# A helical minibinder for the TATA-box-binding protein sheet

The DNA-binding face of the flowering-plant TATA-box-binding protein poses a mixed chemical problem. Its β-sheet exposes valines, leucines and phenylalanines among polar side chains, with lysines and arginines nearby. A binder must cover the hydrophobic surface while accommodating those polar and charged groups.

Target sequence: MAEQGLEGSQPVDLSKHPSGIVPTLQNIVSTVNLDCKLDLKAIALQARNAEYNPKRFAAVIMRIREPKTTALIFASGKMVCTGAKSETQSKLAARKYARIVQKLGFPAKFKDFKIQNIVGSCDYEPELFPGLIYRMKQPKIVLLIFVSGKIVITGAKVREETYTAFENIYPVLTEFRKNQQ

Starting 74-residue minibinder: NIEEKKGLIYAIRFSIVEALKASGSLEERIRDVKELISLLKIELKRSKDPEERWELEVQIENFKEFLEELEEQQ

Computed backbone of the complex, before any changes:
Amino acid sequence: MAEQGLEGSQPVDLSKHPSGIVPTLQNIVSTVNLDCKLDLKAIALQARNAEYNPKRFAAVIMRIREPKTTALIFASGKMVCTGAKSETQSKLAARKYARIVQKLGFPAKFKDFKIQNIVGSCDYEPELFPGLIYRMKQPKIVLLIFVSGKIVITGAKVREETYTAFENIYPVLTEFRKNQQ
Amino acid sequence: NIEEKKGLIYAIRFSIVEALKASGSLEERIRDVKELISLLKIELKRSKDPEERWELEVQIENFKEFLEELEEQQ
């Protein structure tokens, strides 16, 4: 039973996911404007779990454990947050980074928070497809289909786009499987 | 700002690598990343748009860095 897996699994809502397969959200990328100029060298010297190598990259890289995430903090006050597995957790993490920056003495705000990208994945059948990059137009989503059977779905700004993109490709996957016999 | 665009591209590509790590062996993940780099190089060869080409080059560079990291774990 392909969709039956783990002890304690909840039944898939077929009205939302007709395929019976729900891609797992693996990573959320968000941005926010702290709306103040930042001294990145000062931040790197004072903050725990921060690194700054300006010859390699023009941002401070900072991490927190909960939500387990990574922030890229730019001198302009722009910040990129990655690593959260939900939109709510991404915003929570971004607020924690903003608070850390505030505690370091910068007048950080929390302006224009936005979910920029949602990455989801699921497994299908290995070696069914050659590797390919599928650029879906509606919704505007990129699906990375690997020979391993992994399918990575990227480009969504809301999770429903991830789910819809998979449901749109699912008939193609099932038809290809039938032709392979 | 170009450095901020690079940062966003890096975060998105890091996200894809994390999705690949969600299942499969280390060897399978290395194979998947090599496959993706090859596919992106094909897209780069076909692309005529300078901004699209720049973005593809940054993506390929980022995935090559992640590949090196994975290969060090073997």

All structures and effects on binding here are a prediction model's estimates, presumably reasonable but not measured.

At the start, binder helix 1 lay across the sheet, while helix 2 covered the region around target Ile133 and Phe146. Each variant was made by mutating the best binder so far, called the parent, and was compared with it.

## 1. p.Phe14Leu/p.Ser15Ala

In helix 1, Phe14 rested on target Thr82, while Ser15 hydrogen-bonded to target Asn27 and Thr82 and touched Val119. The variant was predicted to bind better and became the parent. Leu14 only grazed Asn27 and Thr82, and Ala15 lay against Asn27 and Val119 without the hydrogen bonds. Binder Ile12 and Ile16 gained contact with target Val29 and Val119, respectively. Smaller side chains may have let the helix settle, though this pairing could not apportion credit.

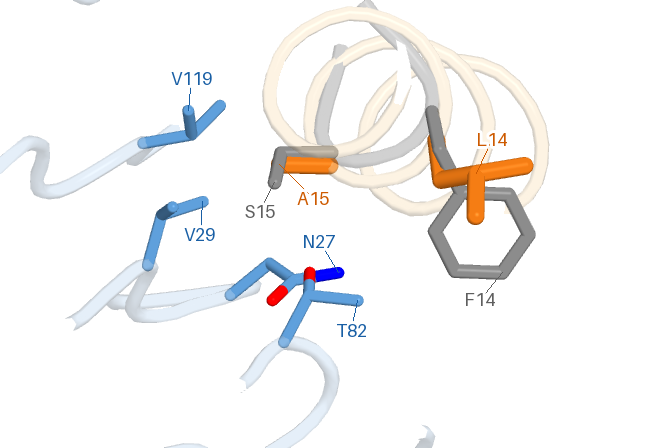
The p.Phe14Leu/p.Ser15Ala site, with old side chains gray, new ones orange, and target Asn27, Val29, Thr82 and Val119 blue. These views use one predicted model apiece and draw its polar contacts as dashes; the description keeps to bonds found in a majority of the models.

## 2. p.Leu20Glu

Leu20, late in helix 1, lay against target Phe146 and made a backbone hydrogen bond with target Lys150. Glutamate here scored far below the parent. It still touched Phe146, but the hydrogen bond disappeared, and binder Glu35 and Leu36 lost their contacts with the ring. A carboxylate was probably costly to bury in this hydrophobic cluster.

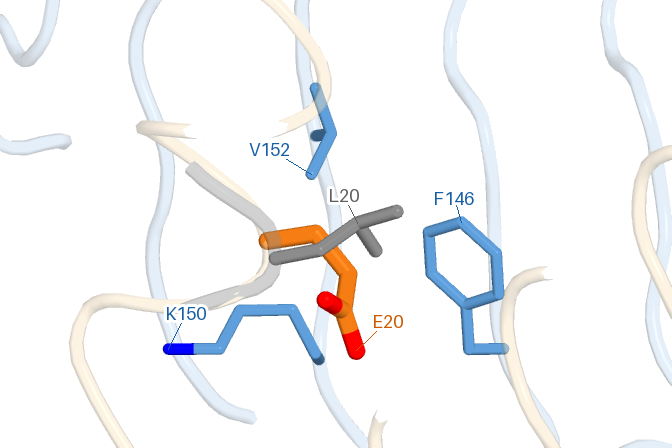
The p.Leu20Glu mutation beside target Phe146, Lys150 and Val152.

## 3. p.Ile16Met

Ile16 in helix 1 bridged target Val119 and Leu144. The methionine variant was a poorer predicted binder. It kept these contacts and reached target Thr154, while binder Ala11 gained a backbone hydrogen bond with target Thr82. The contacts did not explain the decline, though ordering a more flexible side chain may have carried a cost.

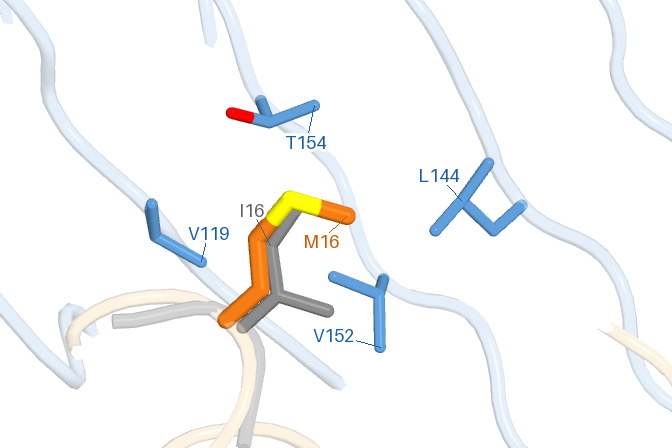
The p.Ile16Met mutation among target Val119, Leu144, Val152 and Thr154.

## 4. p.Ala11Ile/p.Ser38Asp

Ala11 in helix 1 sat against target Thr82, whereas Ser38 in helix 2 had no lasting target contact. Together, the mutations were expected to reduce affinity greatly. Ile11 reached target Val29, Leu72, Val80 and Thr82, and Asp38 stayed off the interface. Binder Leu8 lost target Gln116, and binder Ile16 lost target Val119. Bulk at position 11 may have displaced the helix, but this variant alone could not exclude an effect of Asp38.

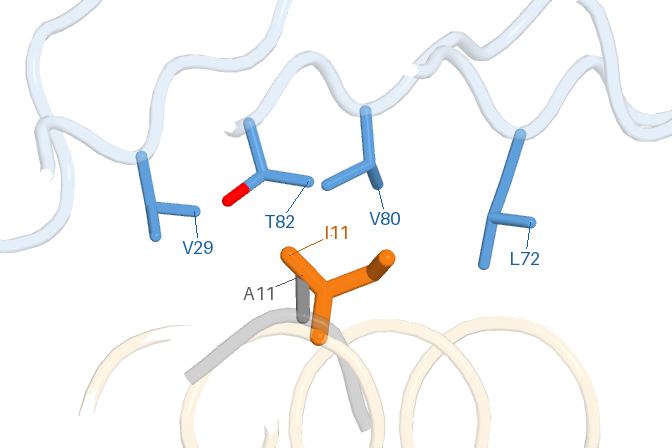
The p.Ala11Ile mutation with target Val29, Leu72, Val80 and Thr82.

## 5. p.Ala11His/p.Ser23Glu

Binder Ala11 touched target Thr82, and Ser23, in the loop after helix 1, hydrogen-bonded to target Asp123 and Lys150. This pair was predicted to bind far worse. His11 contacted target Leu72, Val80 and Thr82, while Glu23 found no stable partner. Binder Ile16, Asp32 and Leu36 also lost interactions. Crowding at position 11, repulsion from Asp123, or both could have been responsible.

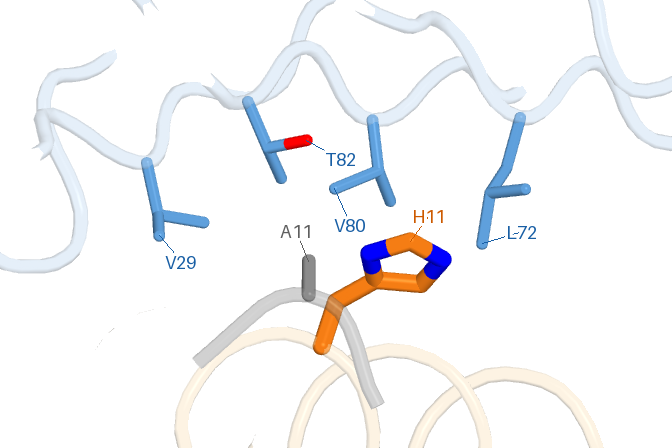
The p.Ala11His mutation facing target Val29, Leu72, Val80 and Thr82.

## 6. p.Glu4Arg

Early in helix 1, Glu4 lay against target Phe74 and Lys78 and hydrogen-bonded to target Ser76. The charge reversal scored far below the parent. Arg4 kept none of those interactions and placed a positive charge near Lys78, suggesting that repulsion compounded the loss of an anchor.

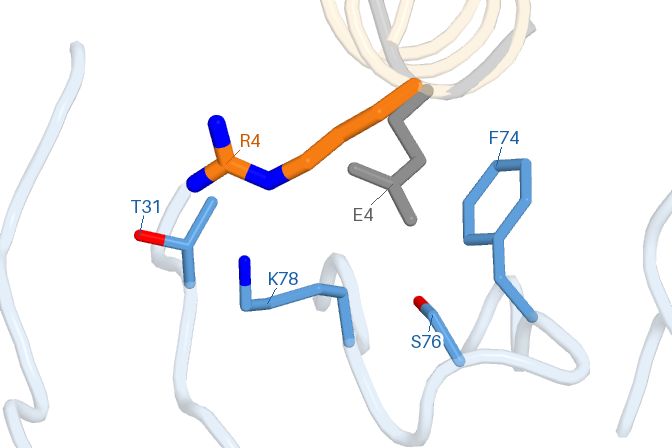
The p.Glu4Arg mutation near target Thr31, Phe74, Ser76 and Lys78.

## 7. p.Lys21Thr

Lys21, near the end of helix 1, only brushed target Lys150. Threonine was expected to reduce affinity. It made no persistent target contact. Binder Asp32's neighborhood aside, the changes were scattered: binder Glu18 gained a hydrogen bond to target Asn27, but binder Ile16, Ser23 and Leu36 lost their respective interactions with target Leu144, Asp123 and Ile133. Threonine's lower helix propensity may have acted indirectly.

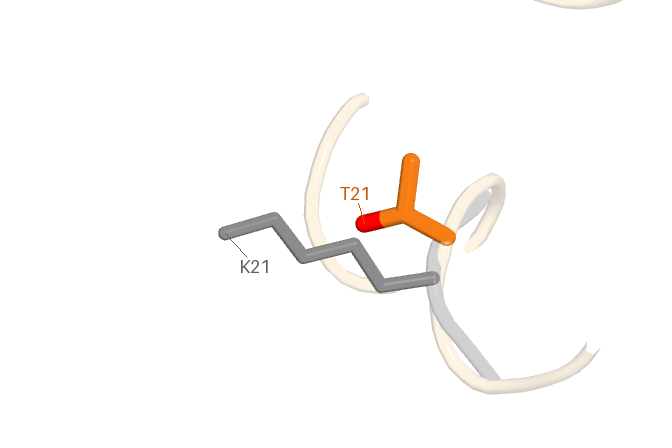
The p.Lys21Thr mutation, with no target residue near enough to draw.

## 8. p.Leu14Gln/p.Ser23Glu

Binder Leu14 skimmed target Asn27 and Thr82, while Ser23 tied the binder loop to target Asp123 and Lys150. The result was a much poorer predicted binder. Gln14 grazed only Asn27, and Glu23 retained just the backbone hydrogen bond with Lys150. Both variants containing Glu23 had now fared badly, consistent with an acid being unwelcome beside Asp123, although neither isolated it.

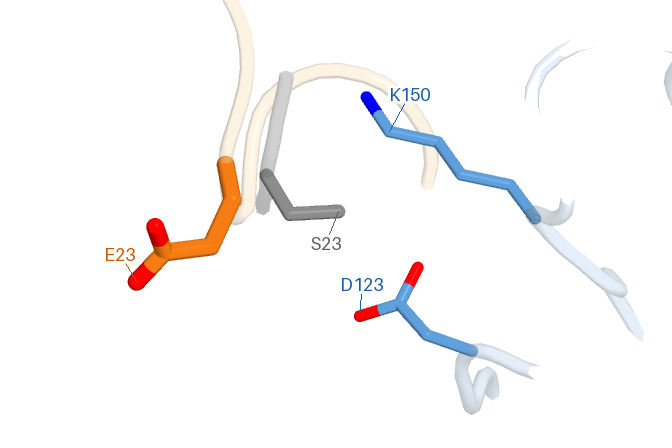
The p.Ser23Glu mutation beside target Asp123 and Lys150.

## 9. p.Asp32Arg

Asp32 in helix 2 contacted target Phe146 and hydrogen-bonded to target Ser148. With arginine, the design was predicted to bind far worse. Arg32 lay against target Phe146 and Lys150 without the Ser148 bond, and binder Leu20 and Ser23 lost their respective hydrogen bonds with target Lys150 and Asp123. A long cation beside Lys150 probably disturbed this polar network.

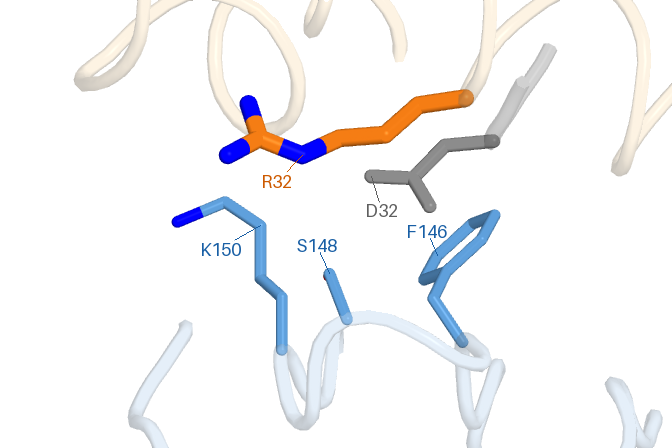
The p.Asp32Arg mutation with target Phe146, Ser148 and Lys150.

## 10. p.Glu18Asp

Glu18 in helix 1 made only glancing contact with target Asn27. Shortening it was expected to enhance affinity, and the mutation was carried forward. Asp18 pressed against Asn27 and hydrogen-bonded to it. Binder Ala11 gained a backbone hydrogen bond with target Thr82, although binder Ile16 and Leu36 lost target Leu144 and Ile133, respectively. The shorter side chain seemingly placed the same charge at a more suitable distance from the amide.

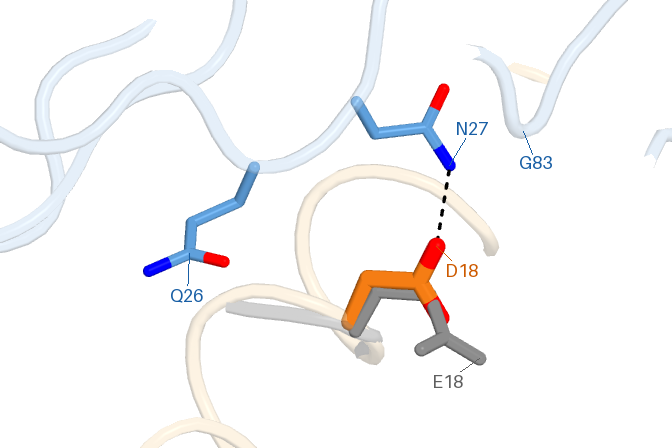
The p.Glu18Asp mutation near target Gln26, Asn27 and Gly83.

## 11. p.Asp32Arg

In the new parent, binder Asp32 formed a salt bridge with target Lys150 alongside its interactions with target Phe146 and Ser148. The variant scored far below this parent. Arg32 kept the Phe146 contact and Ser148 hydrogen bond, but brought like charge against Lys150, whose hydrogen bonds with the binder rearranged. Since arginine fared badly with or without the Ser148 bond, charge or size was the likelier cause.

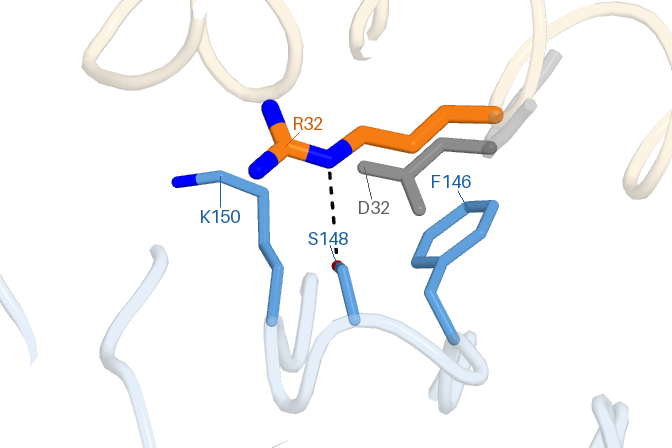
Target Phe146, Ser148 and Lys150 around the p.Asp32Arg mutation.

## 12. p.Ala11Ile

Binder Ala11 now touched target Val29 and Thr82, with a backbone hydrogen bond to the latter. Isoleucine alone made a much poorer predicted binder. It added target Leu72 and Val80 to its contacts, and binder Tyr10 reached target Phe57, but the backbone bond vanished. Ile11 thus did harm without Asp38, probably by keeping the helix from approaching the sheet closely.

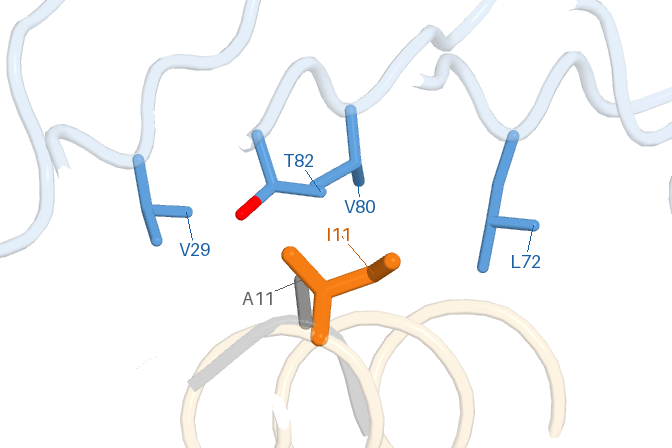
Target Val29, Leu72, Val80 and Thr82 around the p.Ala11Ile mutation.

## 13. p.Ala15Ser

Binder Ala15 rested on target Asn27 and Val119. Restoring the original serine was expected to reduce affinity. Ser15 touched the same residues without recovering its earlier hydrogen bonds. Binder Ala11 lost its backbone bond with target Thr82, and binder Ile16 lost Val119. An unsatisfied hydroxyl was a plausible cost, and the reversal suggested that alanine had contributed to the first variant's gain.

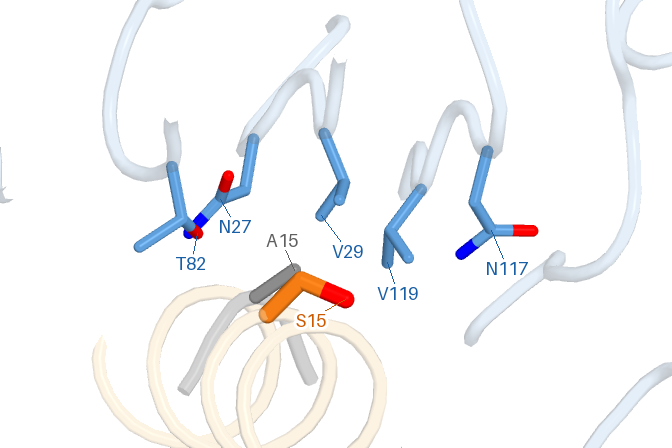
The p.Ala15Ser mutation among target Asn27, Val29, Thr82, Asn117 and Val119.

## 14. p.Ala19Tyr

Ala19 in helix 1 sat against target Gln26 and Val152. The tyrosine variant was predicted to bind far worse. The ring additionally reached target Ser121, and binder Ile16 gained packing, but binder Asp18, Leu20 and Ser23 lost their respective hydrogen bonds with target Asn27, Lys150 and Asp123. Accommodating the ring apparently pushed its neighbors out of position.

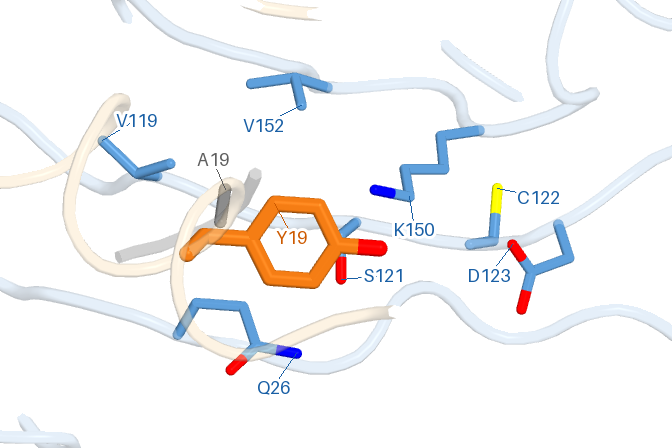
The p.Ala19Tyr mutation with nearby target residues, including Gln26, Ser121, Asp123, Lys150 and Val152.

## 15. p.Glu35Gln

Glu35 in helix 2 touched target Gly131, Phe146 and Val147 and hydrogen-bonded to the Val147 backbone. The variant scored about level with the parent, which was retained. Gln35 preserved all those interactions, and binder Ile16 regained target Leu144. Shape and hydrogen bonding seemed to matter more here than charge.

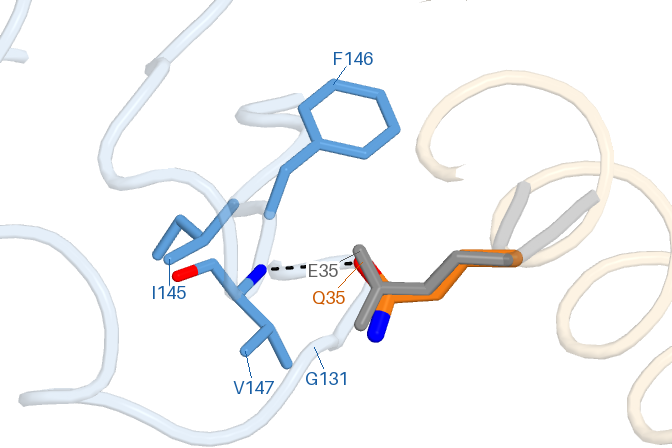
The p.Glu35Gln mutation beside target Gly131, Ile145, Phe146 and Val147.

## 16. p.Arg13Val

Arg13 in helix 1 had no sustained contact with the target. The valine variant scored above the parent and replaced it. Val13 also stayed off the interface, yet binder Tyr10 gained contacts with target Phe57 and Leu72, and binder Ile16 regained target Leu144. The benefit was presumably indirect, perhaps through altered helix packing or less positive charge near a basic target.

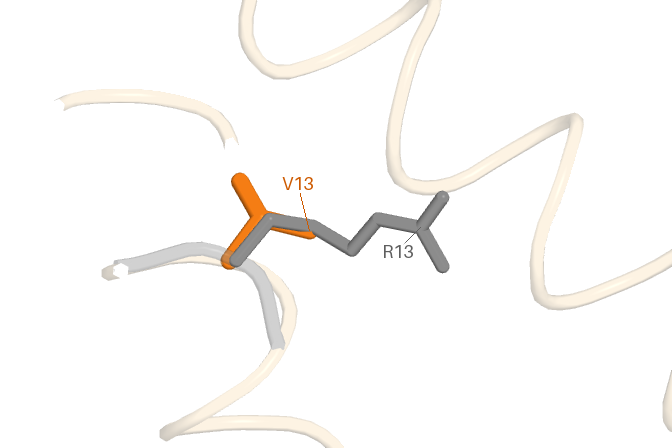
The p.Arg13Val mutation, with no target residue within drawing distance.

## 17. p.Leu8Met

Leu8 in helix 1 leaned on target Gln116. Methionine left predicted affinity essentially unchanged and was not adopted. Met8 kept Gln116 and reached target Val29 and Val80, while binder Ala11 and Ile12 lost Val29. The new packing may simply have replaced what its neighbors gave up.

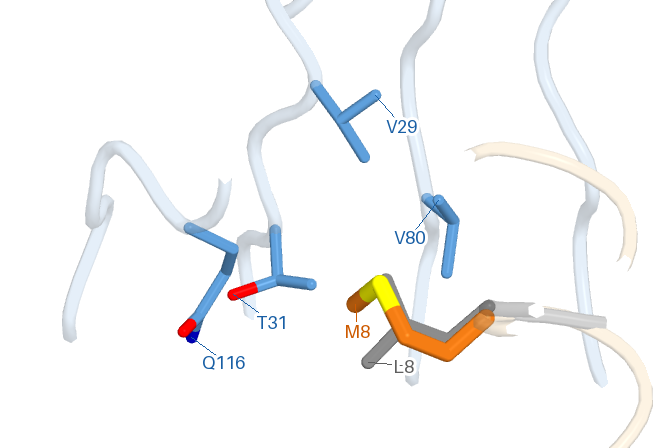
The p.Leu8Met mutation near target Val29, Thr31, Val80 and Gln116.

## The resulting design and the target's preferences

The best design was variant 16, carrying p.Arg13Val/p.Phe14Leu/p.Ser15Ala/p.Glu18Asp. It was predicted to bind far better than the starting design, and its interface was modelled with confidence.

Final sequence: NIEEKKGLIYAIVLAIVDALKASGSLEERIRDVKELISLLKIELKRSKDPEERWELEVQIENFKEFLEELEEQQ

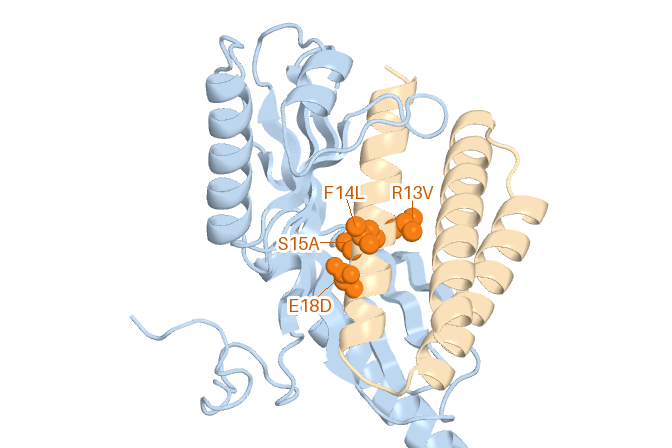
The whole final complex, with the target pale blue, the binder pale orange, and side chains that differ from the start as orange spheres.

The predictions favored a helix lying close to the sheet, with alanine at binder positions 11, 15 and 19. Binder Ile16 covered target Val119, Leu144 and Thr154 and was preferred to methionine, while binder Leu20 gave target Phe146 a hydrophobic partner. In helix 2, Leu36, Leu39 and Leu40 covered target Ile133, although they were never varied.

Around this core, the predictions favored acids at binder positions 4 and 32, near target Lys78 and Lys150, and the short binder Asp18 beside target Asn27. Binder Ser23 appeared worth keeping for its bond to target Asp123, though it was changed only in paired mutations. Binder position 35 tolerated glutamine, and position 8 methionine. Off the main contact face, valine was preferred to arginine at position 13, and lysine to threonine at 21.

The predictions disfavored bulk at binder positions 11 and 19, a hydroxyl at 15, a carboxylate at 20, and arginine beside the target's lysines. Larger side chains often touched more of the target yet scored below the parent, so the predictions favored preserving the fit of the whole helix over extending any one residue's reach.